# Contacts between a three-helix minibinder and a bacterial signal peptide protein

## The covered surface

The surface that the binder covers is a patch of neighbouring strands, partly polar and partly aromatic, bordered by loops that expose a run of nonpolar side chains. It belongs to a signal peptide protein from Alcanivoracaceae, and the binder is a 77-residue minibinder. Every structure and every outcome described here is computed, not measured.

Target, signal peptide protein: MLKVLASSVLLLMSVYAYAGADAIQGIWETEDGGYVYIHQQGDTWVGTAVGSRDGVHRYDNENPDEKLRGRRLLGVDVVTGLKYDGDDRWDDGKVYSPDNGKTYDLSAELKDQDTLKVRGYIGVSLLGRSQTWQRIDESAPHVQKEFLQ

Starting binder design: ETFREKAEKYFAGMSREEKIVQARYALRVAEEVRADLQAMVASGRLPASPDAGGKFISLADLAEAIYSLREILKELQ

Here is the predicted structure of the unmutated complex.
Amino acid sequence: MLKVLASSVLLLMSVYAYAGADAIQGIWETEDGGYVYIHQQGDTWVGTAVGSRDGVHRYDNENPDEKLRGRRLLGVDVVTGLKYDGDDRWDDGKVYSPDNGKTYDLSAELKDQDTLKVRGYIGVSLLGRSQTWQRIDESAPHVQKEFLQ
Amino acid sequence: ETFREKAEKYFAGMSREEKIVQARYALRVAEEVRADLQAMVASGRLPASPDAGGKFISLADLAEAIYSLREILKELQ
């Protein structure tokens, strides 16, 4: 009796923990059609550029580091440092915008299994905007599967 | 939702002194970012438009934020 109850509690806690922090993992389409693969790196979550809805290759021409200009965006970690904060929220991240070469502070909240609300801001969360990213499958057009490792 | 409405929520529960400190900090950051984006426009690295800057914060967003934060500070001081 006691051993069975202890096993059941441990199993429930394990399932709950996996559903929490790992729920952000996957491929997300941004509002402007980029594909970001969010995956764990150590104790944080990173997001790697893995394609785009239109399949057009884009380049990092506004990067503040002149040595990185001209590189393809594919394979670049555009999101870094997200930490799970409980209640389907991740915080303390950074997001790089190649359009203007700027890095923003980033927080994220799952609204449901397939809908991620992200907020990019500078300094304080008041100075920023939110976007909604949609989960997509790796079979979606133009997903570059070699970058999903 | 307007910037003013977001700011009221953001400052909710802060004391008057805390609101002043936080609003001054936010205003300083917004002015610095605006100056940087304006320099990029002047150098041709961004288009000359209110939407310049990008999807998370634009020159238009910064103009609204700066105006509202200055008004909030007048009311608090």
């Amino acid at each position: 009796m006691l051993k069975v109850l202890a096993s059941s509690v441990l199993l429930l806690m394990s399932v709950y923990a996996y559903a929490g922090a790992d729920a952000i993992q996957g491929i997300w389409e941004t509002e402007d059609g980029g594909y970001v693969y969010i995956h764990q790196q150590g104790d944080t979550w990173v997001g790697t550029a893995v394609g785009s809805r239109d399949g057009v290759h884009r380049y990092d021409n506004e990067n503040p580091d002149e040595k990185l200009r001209g590189r393809r965006l594919l394979g670049v970690d555009v999101v870094t440092g997200l930490k799970y904060d409980g209640d389907d929220r991740w915080d303390d991240g950074k997001v790089y915008s190649p359009d203007n070469g700027k890095t923003y502070d980033l927080s994220a909240e799952l609204k449901d299994q397939d809908t991620l609300k992200v907020r990019g801001y500078i300094g304080v969360s008041l100075l920023g905007r939110s976007q909604t990213w949609q989960r997509i499958d790796e079979s979606a057009p133009h997903v570059q599967k070699e970058f999903l490792q | 939702e307007t910037f003013r409405e977001k700011a009221e929520k953001y400052f909710a529960g802060m004391s008057r002194e805390e609101k002043i400190v936080q609003a001054r900090y936010a205003l300083r950051v917004a002015e610095e970012v605006r100056a940087d984006l304006q320099a990029m426009v002047a150098s041709g690295r961004l288009p000359a438009s209110p939407d310049a800057g990008g999807k998370f914060i634009s020159l238009a967003d910064l103009a609204e934020a700066i105006y509202s934060l200055r008004e909030i500070l007048k009311e608090l001081q």

On the target, strand residues V95, Y104, V118, R119, G120, R129 and Q131 form the middle of the site. Loop residues I122, V124, L126 and L127 make a nonpolar ridge on one side, and E62, N100 and the strand residue K102 give the other side a polar, charged character.

The binder meets the ridge with F3, A7 and Y10 of helix 1 and with Y25, V29, A30 and V33 of helix 2. Further along helix 2, D36 forms a salt bridge with K102, and M40 lies against N100. The loop between helices 2 and 3 carries F56, which covers the strands, with K55 and I57 on either side. D61, in helix 3, pairs with R129. In each step below, mutations are made to the working design, which is the best so far by prediction.

## The loop at G53 and the ridge side of helix 2

The first step is G53S, in the binder's long loop. With G53S, the binder likely ranks below the working design, which stays unchanged. The backbone of G53 hydrogen-bonds to target residues N100 and Y104; S53 loses both bonds and only grazes N100. K55 gains S97, while L46 loses N100 and I57 loses Y104. Serine's added side chain may disturb a close backbone approach that glycine allows.

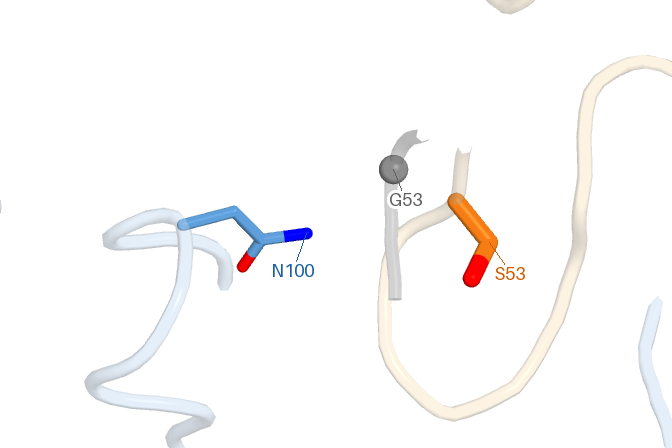
Close-up of G53S with target residue N100; the old side chain is gray, the new one orange and the target blue. Each close-up shows one of several predicted models, with close polar atoms joined by dashes; the text counts only contacts that most of the models share.

The next mutation is A26L, in helix 2. Against the working design, the A26L variant is predicted to lose on affinity, and it is set aside. A26 makes only light contact with V124 and L127, whereas L26 rests firmly on both. The neighbours pay for this: Y25 loses V124, and V29 and A30 lose L127. The larger side chain probably takes space that they use.

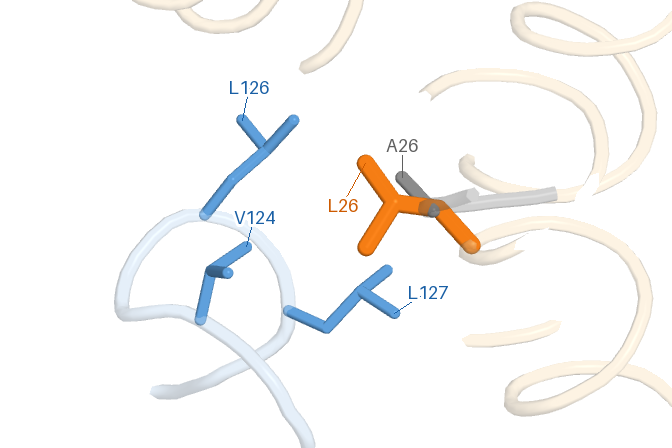
Close-up of A26L with target residues V124, L126 and L127.

## The central loop and the K102 contact

Three mutations come together here: F56L and I57N in the loop, and D61S in helix 3. Honestly, the triple mutant looks like a large step backward, as far as prediction can tell, and the working design is kept. Before the change, F56 covers V95, Y104, R119, G120 and Q131, I57 touches Y104 and L127, and D61 holds R129 by a salt bridge. Afterwards the model gives no reliable placement for any of the three. The set removes an aromatic ring, a nonpolar side chain and a negative charge, and the loss cannot be divided among them.

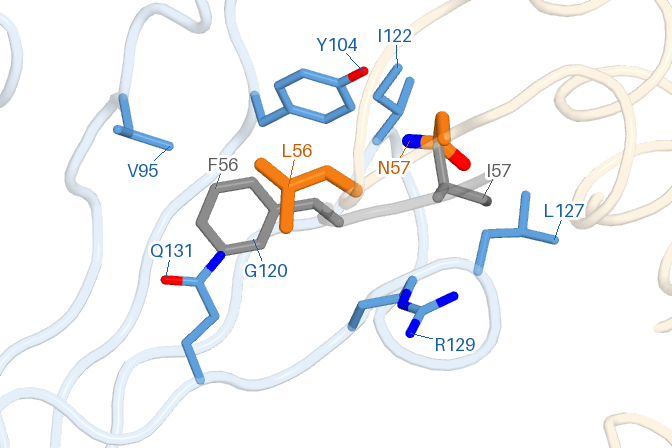
Close-up of F56L and I57N with target residues V95, Y104, G120, I122, L127, R129 and Q131.

Flagging D36E, in helix 2 — probably indistinguishable from the working design, which is not replaced. Both D36 and E36 form a salt bridge with the target's K102. L37 loses its contact with K102 and I57 its contact with Y104, yet the predicted ranking hardly moves. The likely reason is that the negative charge opposite the lysine is preserved.

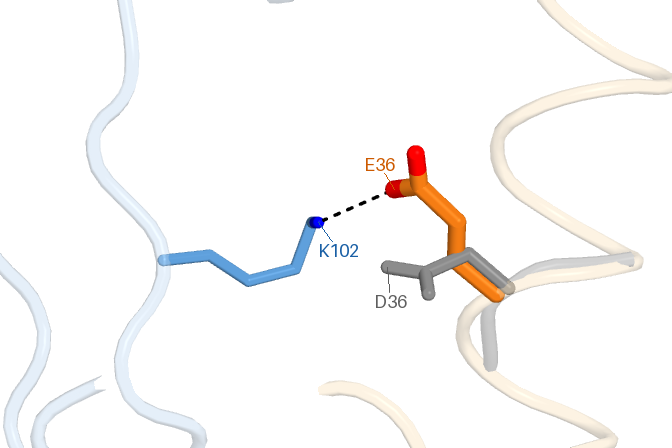
Close-up of D36E with target residue K102.

The following step pairs K6V, in helix 1, with F56T, in the loop. With K6V and F56T, the binder likely ranks far below the working design, so neither is carried forward. Position 6 makes only slight contact with the target before and after. T56 keeps Y104 alone out of the broad strand contact of F56 and loses the backbone hydrogen bond with R129. The whole pose shifts, and F3, A7 and V29 each lose a ridge contact. A small, partly polar side chain probably cannot replace the ring, although the pair is not separated.

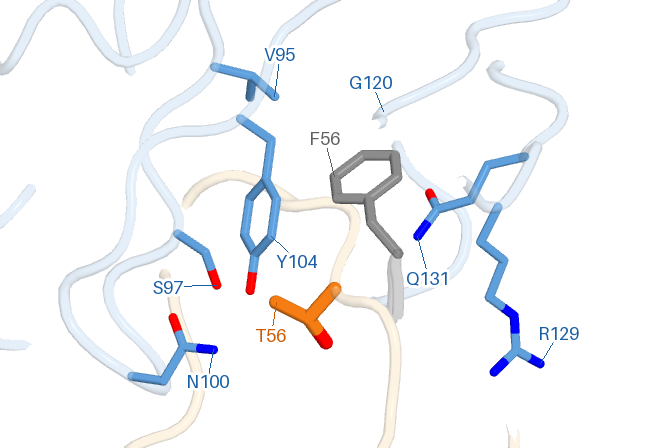
Close-up of F56T with target residues V95, S97, N100, Y104, G120, R129 and Q131.

## Helices 1 and 2 beside the nonpolar ridge

A7V changes a small residue of helix 1 that faces the target's L126. Against the working design, the A7V variant is predicted to lose on affinity, and A7 is retained. Valine still touches L126, and Y10 even gains V124. The contacts therefore do not explain the result; extra bulk in a tight place is a possibility, no more.

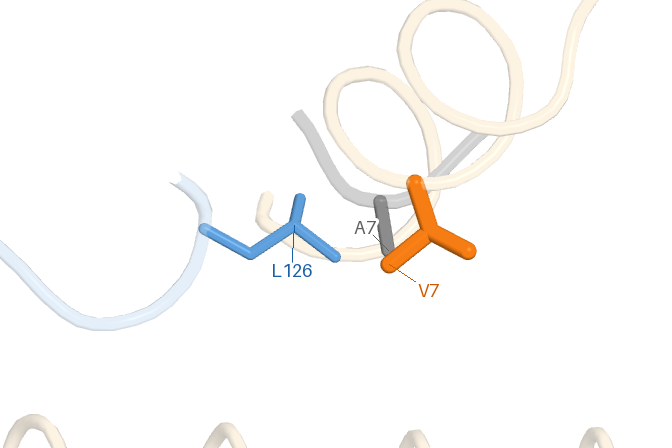
Close-up of A7V with target residue L126.

A26R returns to helix 2, at the position where leucine is tried above. Honestly, the A26R mutant looks like a large step backward in the predictions, and the working design keeps its alanine. R26 rests on V124, but Y25 loses that same residue and A30 loses L127. Y10 gains V124, and I57 gains I122 and G128, without rescuing the predicted rank. As with leucine, a larger side chain appears to displace its neighbours, and here it also brings a positive charge to a nonpolar area.

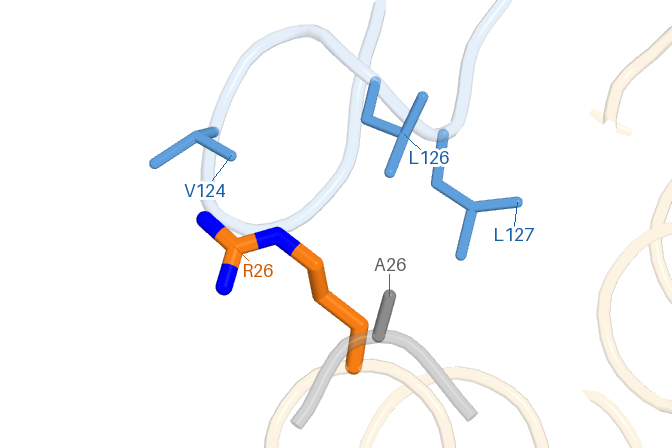
Close-up of A26R with target residues V124, L126 and L127.

## The polar edge around E62 and N100

This step combines M40Y, at the end of helix 2, with R45W and G54E in the loop that follows. Flagging M40Y, R45W and G54E — probably far looser than the working design, which remains in place. M40 lies against N100, but Y40 only grazes it. W45 gains a hydrogen bond and packing with E62, while E54 exchanges a slight contact with N100 for one with R129. Elsewhere D36 loses its salt bridge with K102, L46 loses N100, and G53 loses its backbone bond to N100. The gain at E62 presumably does not repay these losses, whose source among the three mutations is unknown.

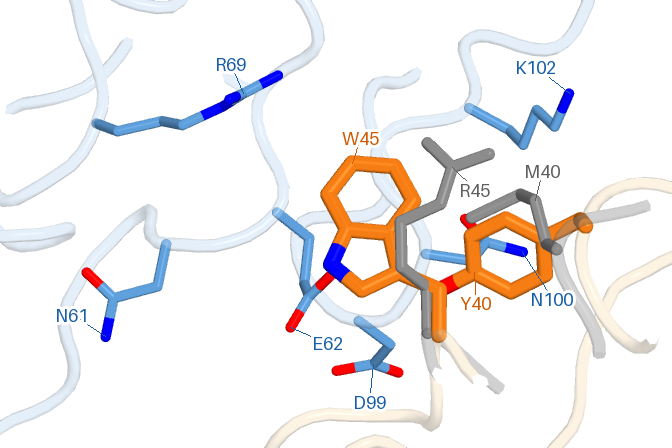
Close-up of R45W and M40Y with target residues N61, E62, R69, D99, N100 and K102.

M40T then changes position 40 alone. With M40T, the binder likely ranks below the working design, and methionine stays. T40 has no steady contact with the target, so the cover over N100 is gone, although R45 gains E62. Threonine is probably too short to do methionine's work here.

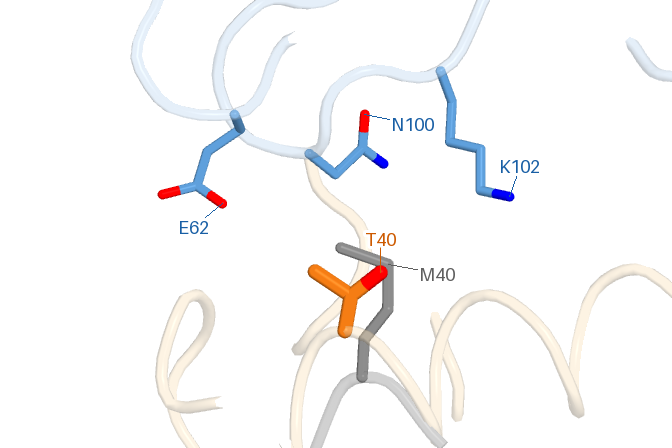
Close-up of M40T with target residues E62, N100 and K102.

## The loop from position 55 to 57

I57L is a single mutation in the loop, beside the ridge. Against the working design, the I57L variant is predicted to win on affinity, and L57 is carried forward. I57 touches Y104 and L127; L57 keeps only L127. Y25 gains G123, while L46 loses N100. The contact list does not account for the gain. It shows only that one nonpolar side chain of the same size can replace the other.

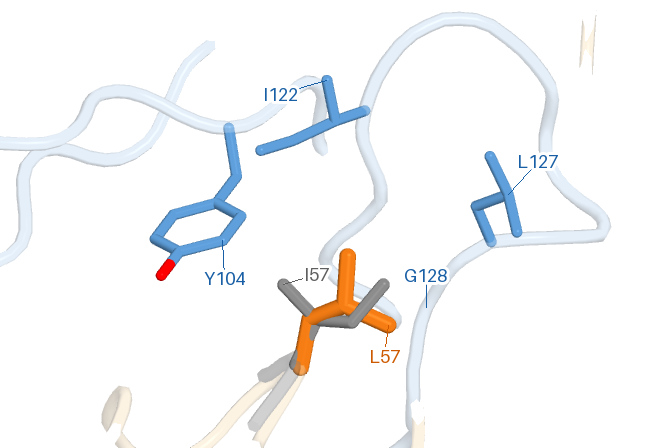
Close-up of I57L with target residues Y104, I122, L127 and G128.

K55G and F56W next change the two residues just before L57. Honestly, the double mutant looks like an improvement by prediction, and both mutations join the working design. K55 loses its salt bridge with D32 and its packing on Q131, but the backbone of G55 now bonds to R129 and Q131. W56 keeps the contacts of F56 with V95, Y104, V118, G120 and Q131, adds R119 and W133, and retains the backbone bond with R129. The larger aromatic surface plausibly helps, though the share owed to each mutation is not known.

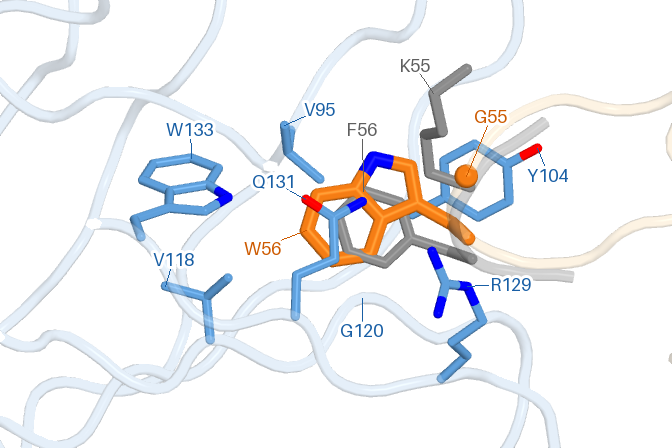
Close-up of F56W and K55G with target residues V95, Y104, V118, G120, R129, Q131 and W133.

## Helix residues and loop residues changed together

F3V in helix 1, M40Y in helix 2 and L57W in the loop form one step. Flagging F3V, M40Y and L57W — probably far looser than the working design, which is left as it is. V3 only grazes L126, where F3 covers L126 and L127. Y40 keeps N100 and hydrogen-bonds to its backbone but loses E62. W57 gains Y104, yet W56 loses its backbone bond with R129, and G53 loses its bond to N100. The smaller side chain at position 3 may contribute, but no single cause can be isolated.

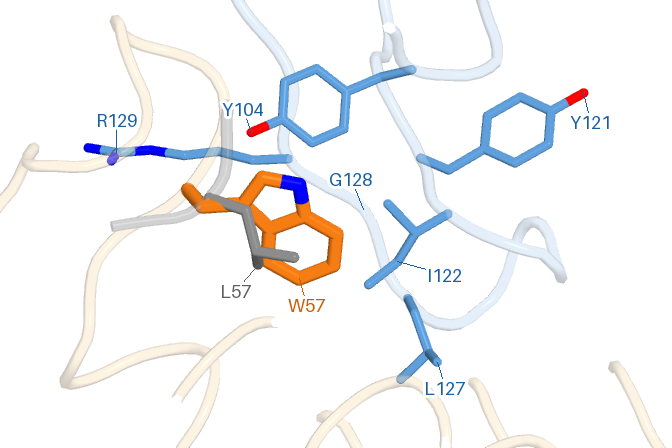
Close-up of L57W with target residues Y104, Y121, I122, L127, G128 and R129.

Y25N, in helix 2, is joined by W56H, in the loop. With Y25N and W56H, the binder likely ranks far below the working design, and both are dropped. N25 only grazes V124, where Y25 rests on G123 and V124. H56 keeps Y104 but loses the rest of tryptophan's strand contacts and the backbone bond with R129. Both changes replace a large aromatic side chain with a smaller, more polar one, which probably suits these surfaces less well.

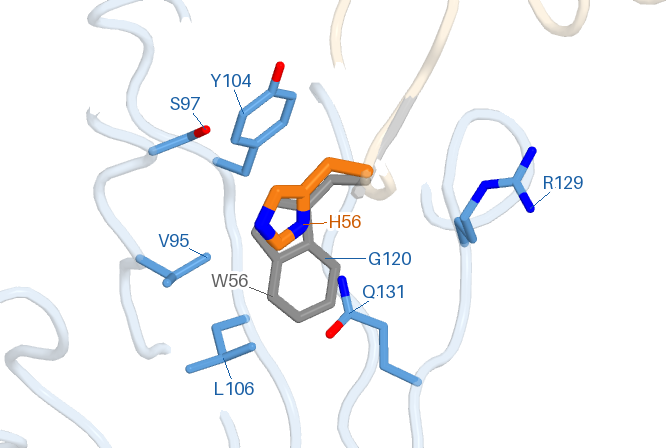
Close-up of W56H with target residues V95, S97, Y104, L106, G120, R129 and Q131.

F3V appears again, now with V29M in helix 2. Against the working design, this F3V and V29M variant is predicted to lose on affinity, and it is not adopted. V3 again only grazes L126. M29 slightly touches I122, where V29 rests on I122, G123 and L127. Y10 gains V124 and L57 gains I122, but L37 loses K102. Weaker cover over the nonpolar ridge is a reasonable inference, with the two mutations unseparated.

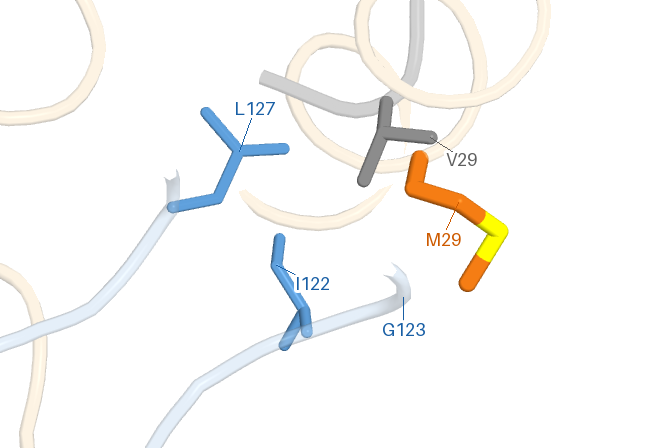
Close-up of V29M with target residues I122, G123 and L127.

## Position 33 and the outer loop

V33F, in helix 2, comes with P50D and A52S, in the loop. Honestly, the triple mutant looks like an improvement by prediction, and all three mutations are carried forward. V33 touches only I122, whereas F33 also reaches K102 and Y104. Positions 50 and 52 have no steady target contact before or after. W56 loses its backbone bond with R129, but L57 gains I122. The larger aromatic side chain at 33 is the plainest explanation, though the loop changes are not ruled out.

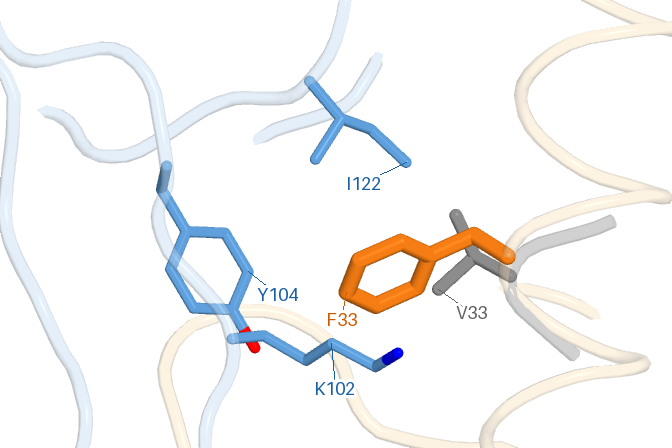
Close-up of V33F with target residues K102, Y104 and I122.

Y10F, in helix 1, is paired with E71Q, in helix 3. Flagging Y10F and E71Q — probably indistinguishable from the working design, which is retained. F10 keeps L126 and gains V124, while position 71 has no steady contact in either form. The tyrosine's hydroxyl group is apparently not essential on this nonpolar ridge.

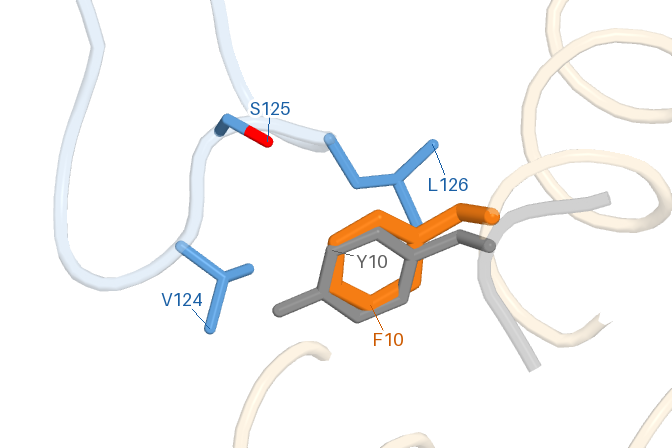
Close-up of Y10F with target residues V124, S125 and L126.

M40Q, R45M and L62G change helix 2, the loop and helix 3 at once. With these three mutations, the binder likely ranks below the working design, which stands. Q40 hydrogen-bonds to the backbone of N100 through its side chain, in place of methionine's packing. M45 still touches E62 but gives up the salt bridge that R45 makes there, and G62 loses a slight contact with I122. Losing a positive charge opposite E62 is a likely cost, but not a proven sole cause.

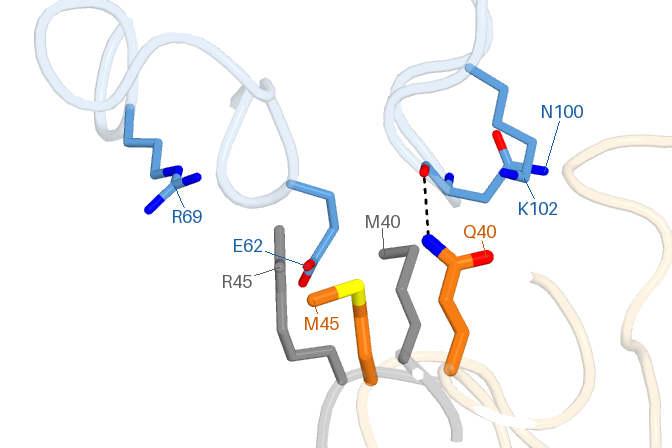
Close-up of M40Q and R45M with target residues E62, R69, N100 and K102.

## The resulting complex

The best design by prediction carries V33F, P50D, A52S, K55G, F56W and I57L, and is expected to bind far better than the starting design. Its interface is modelled with confidence.

Final binder design: ETFREKAEKYFAGMSREEKIVQARYALRVAEEFRADLQAMVASGRLPASDDSGGGWLSLADLAEAIYSLREILKELQ

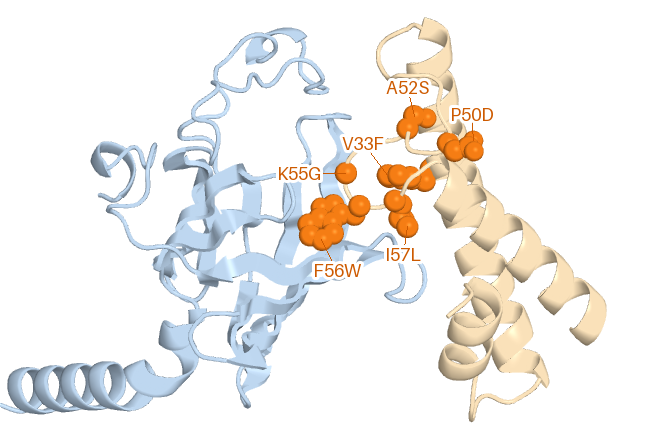
The whole final complex, with the target pale blue, the binder pale orange and the side chains that differ from the start shown as orange spheres.

## What this surface wants from a binder

The predictions favor a large aromatic side chain at position 56, over the strands around V95, Y104, G120 and Q131. Tryptophan is the best seen; leucine, threonine and histidine all fare far worse, though always in company with other mutations. Beside it, position 57 favors a nonpolar side chain, and leucine surpasses isoleucine in a clean comparison. Glycine at 55 is supported only together with W56.

Against the ridge of I122, V124, L126 and L127, the predictions favor aromatic residues at 3, 10 and 25 and valine at 29, although the evidence at these positions comes from combined mutations. Positions 7 and 26 favor alanine: every larger side chain tried there, each alone, ranks lower. Phenylalanine at 33 is promising but untested by itself.

On the polar side, an acid at 36 suits K102, whether aspartate or glutamate. Methionine at 40 suits N100 better than threonine does, and tyrosine and glutamine also appear only in weaker combinations. Arginine at 45 can pair with E62, and glycine at 53 is favored for its backbone contact. What the predictions advise against is bulk at the small helix positions, and small or polar replacements for the side chains that cover the strands and the ridge.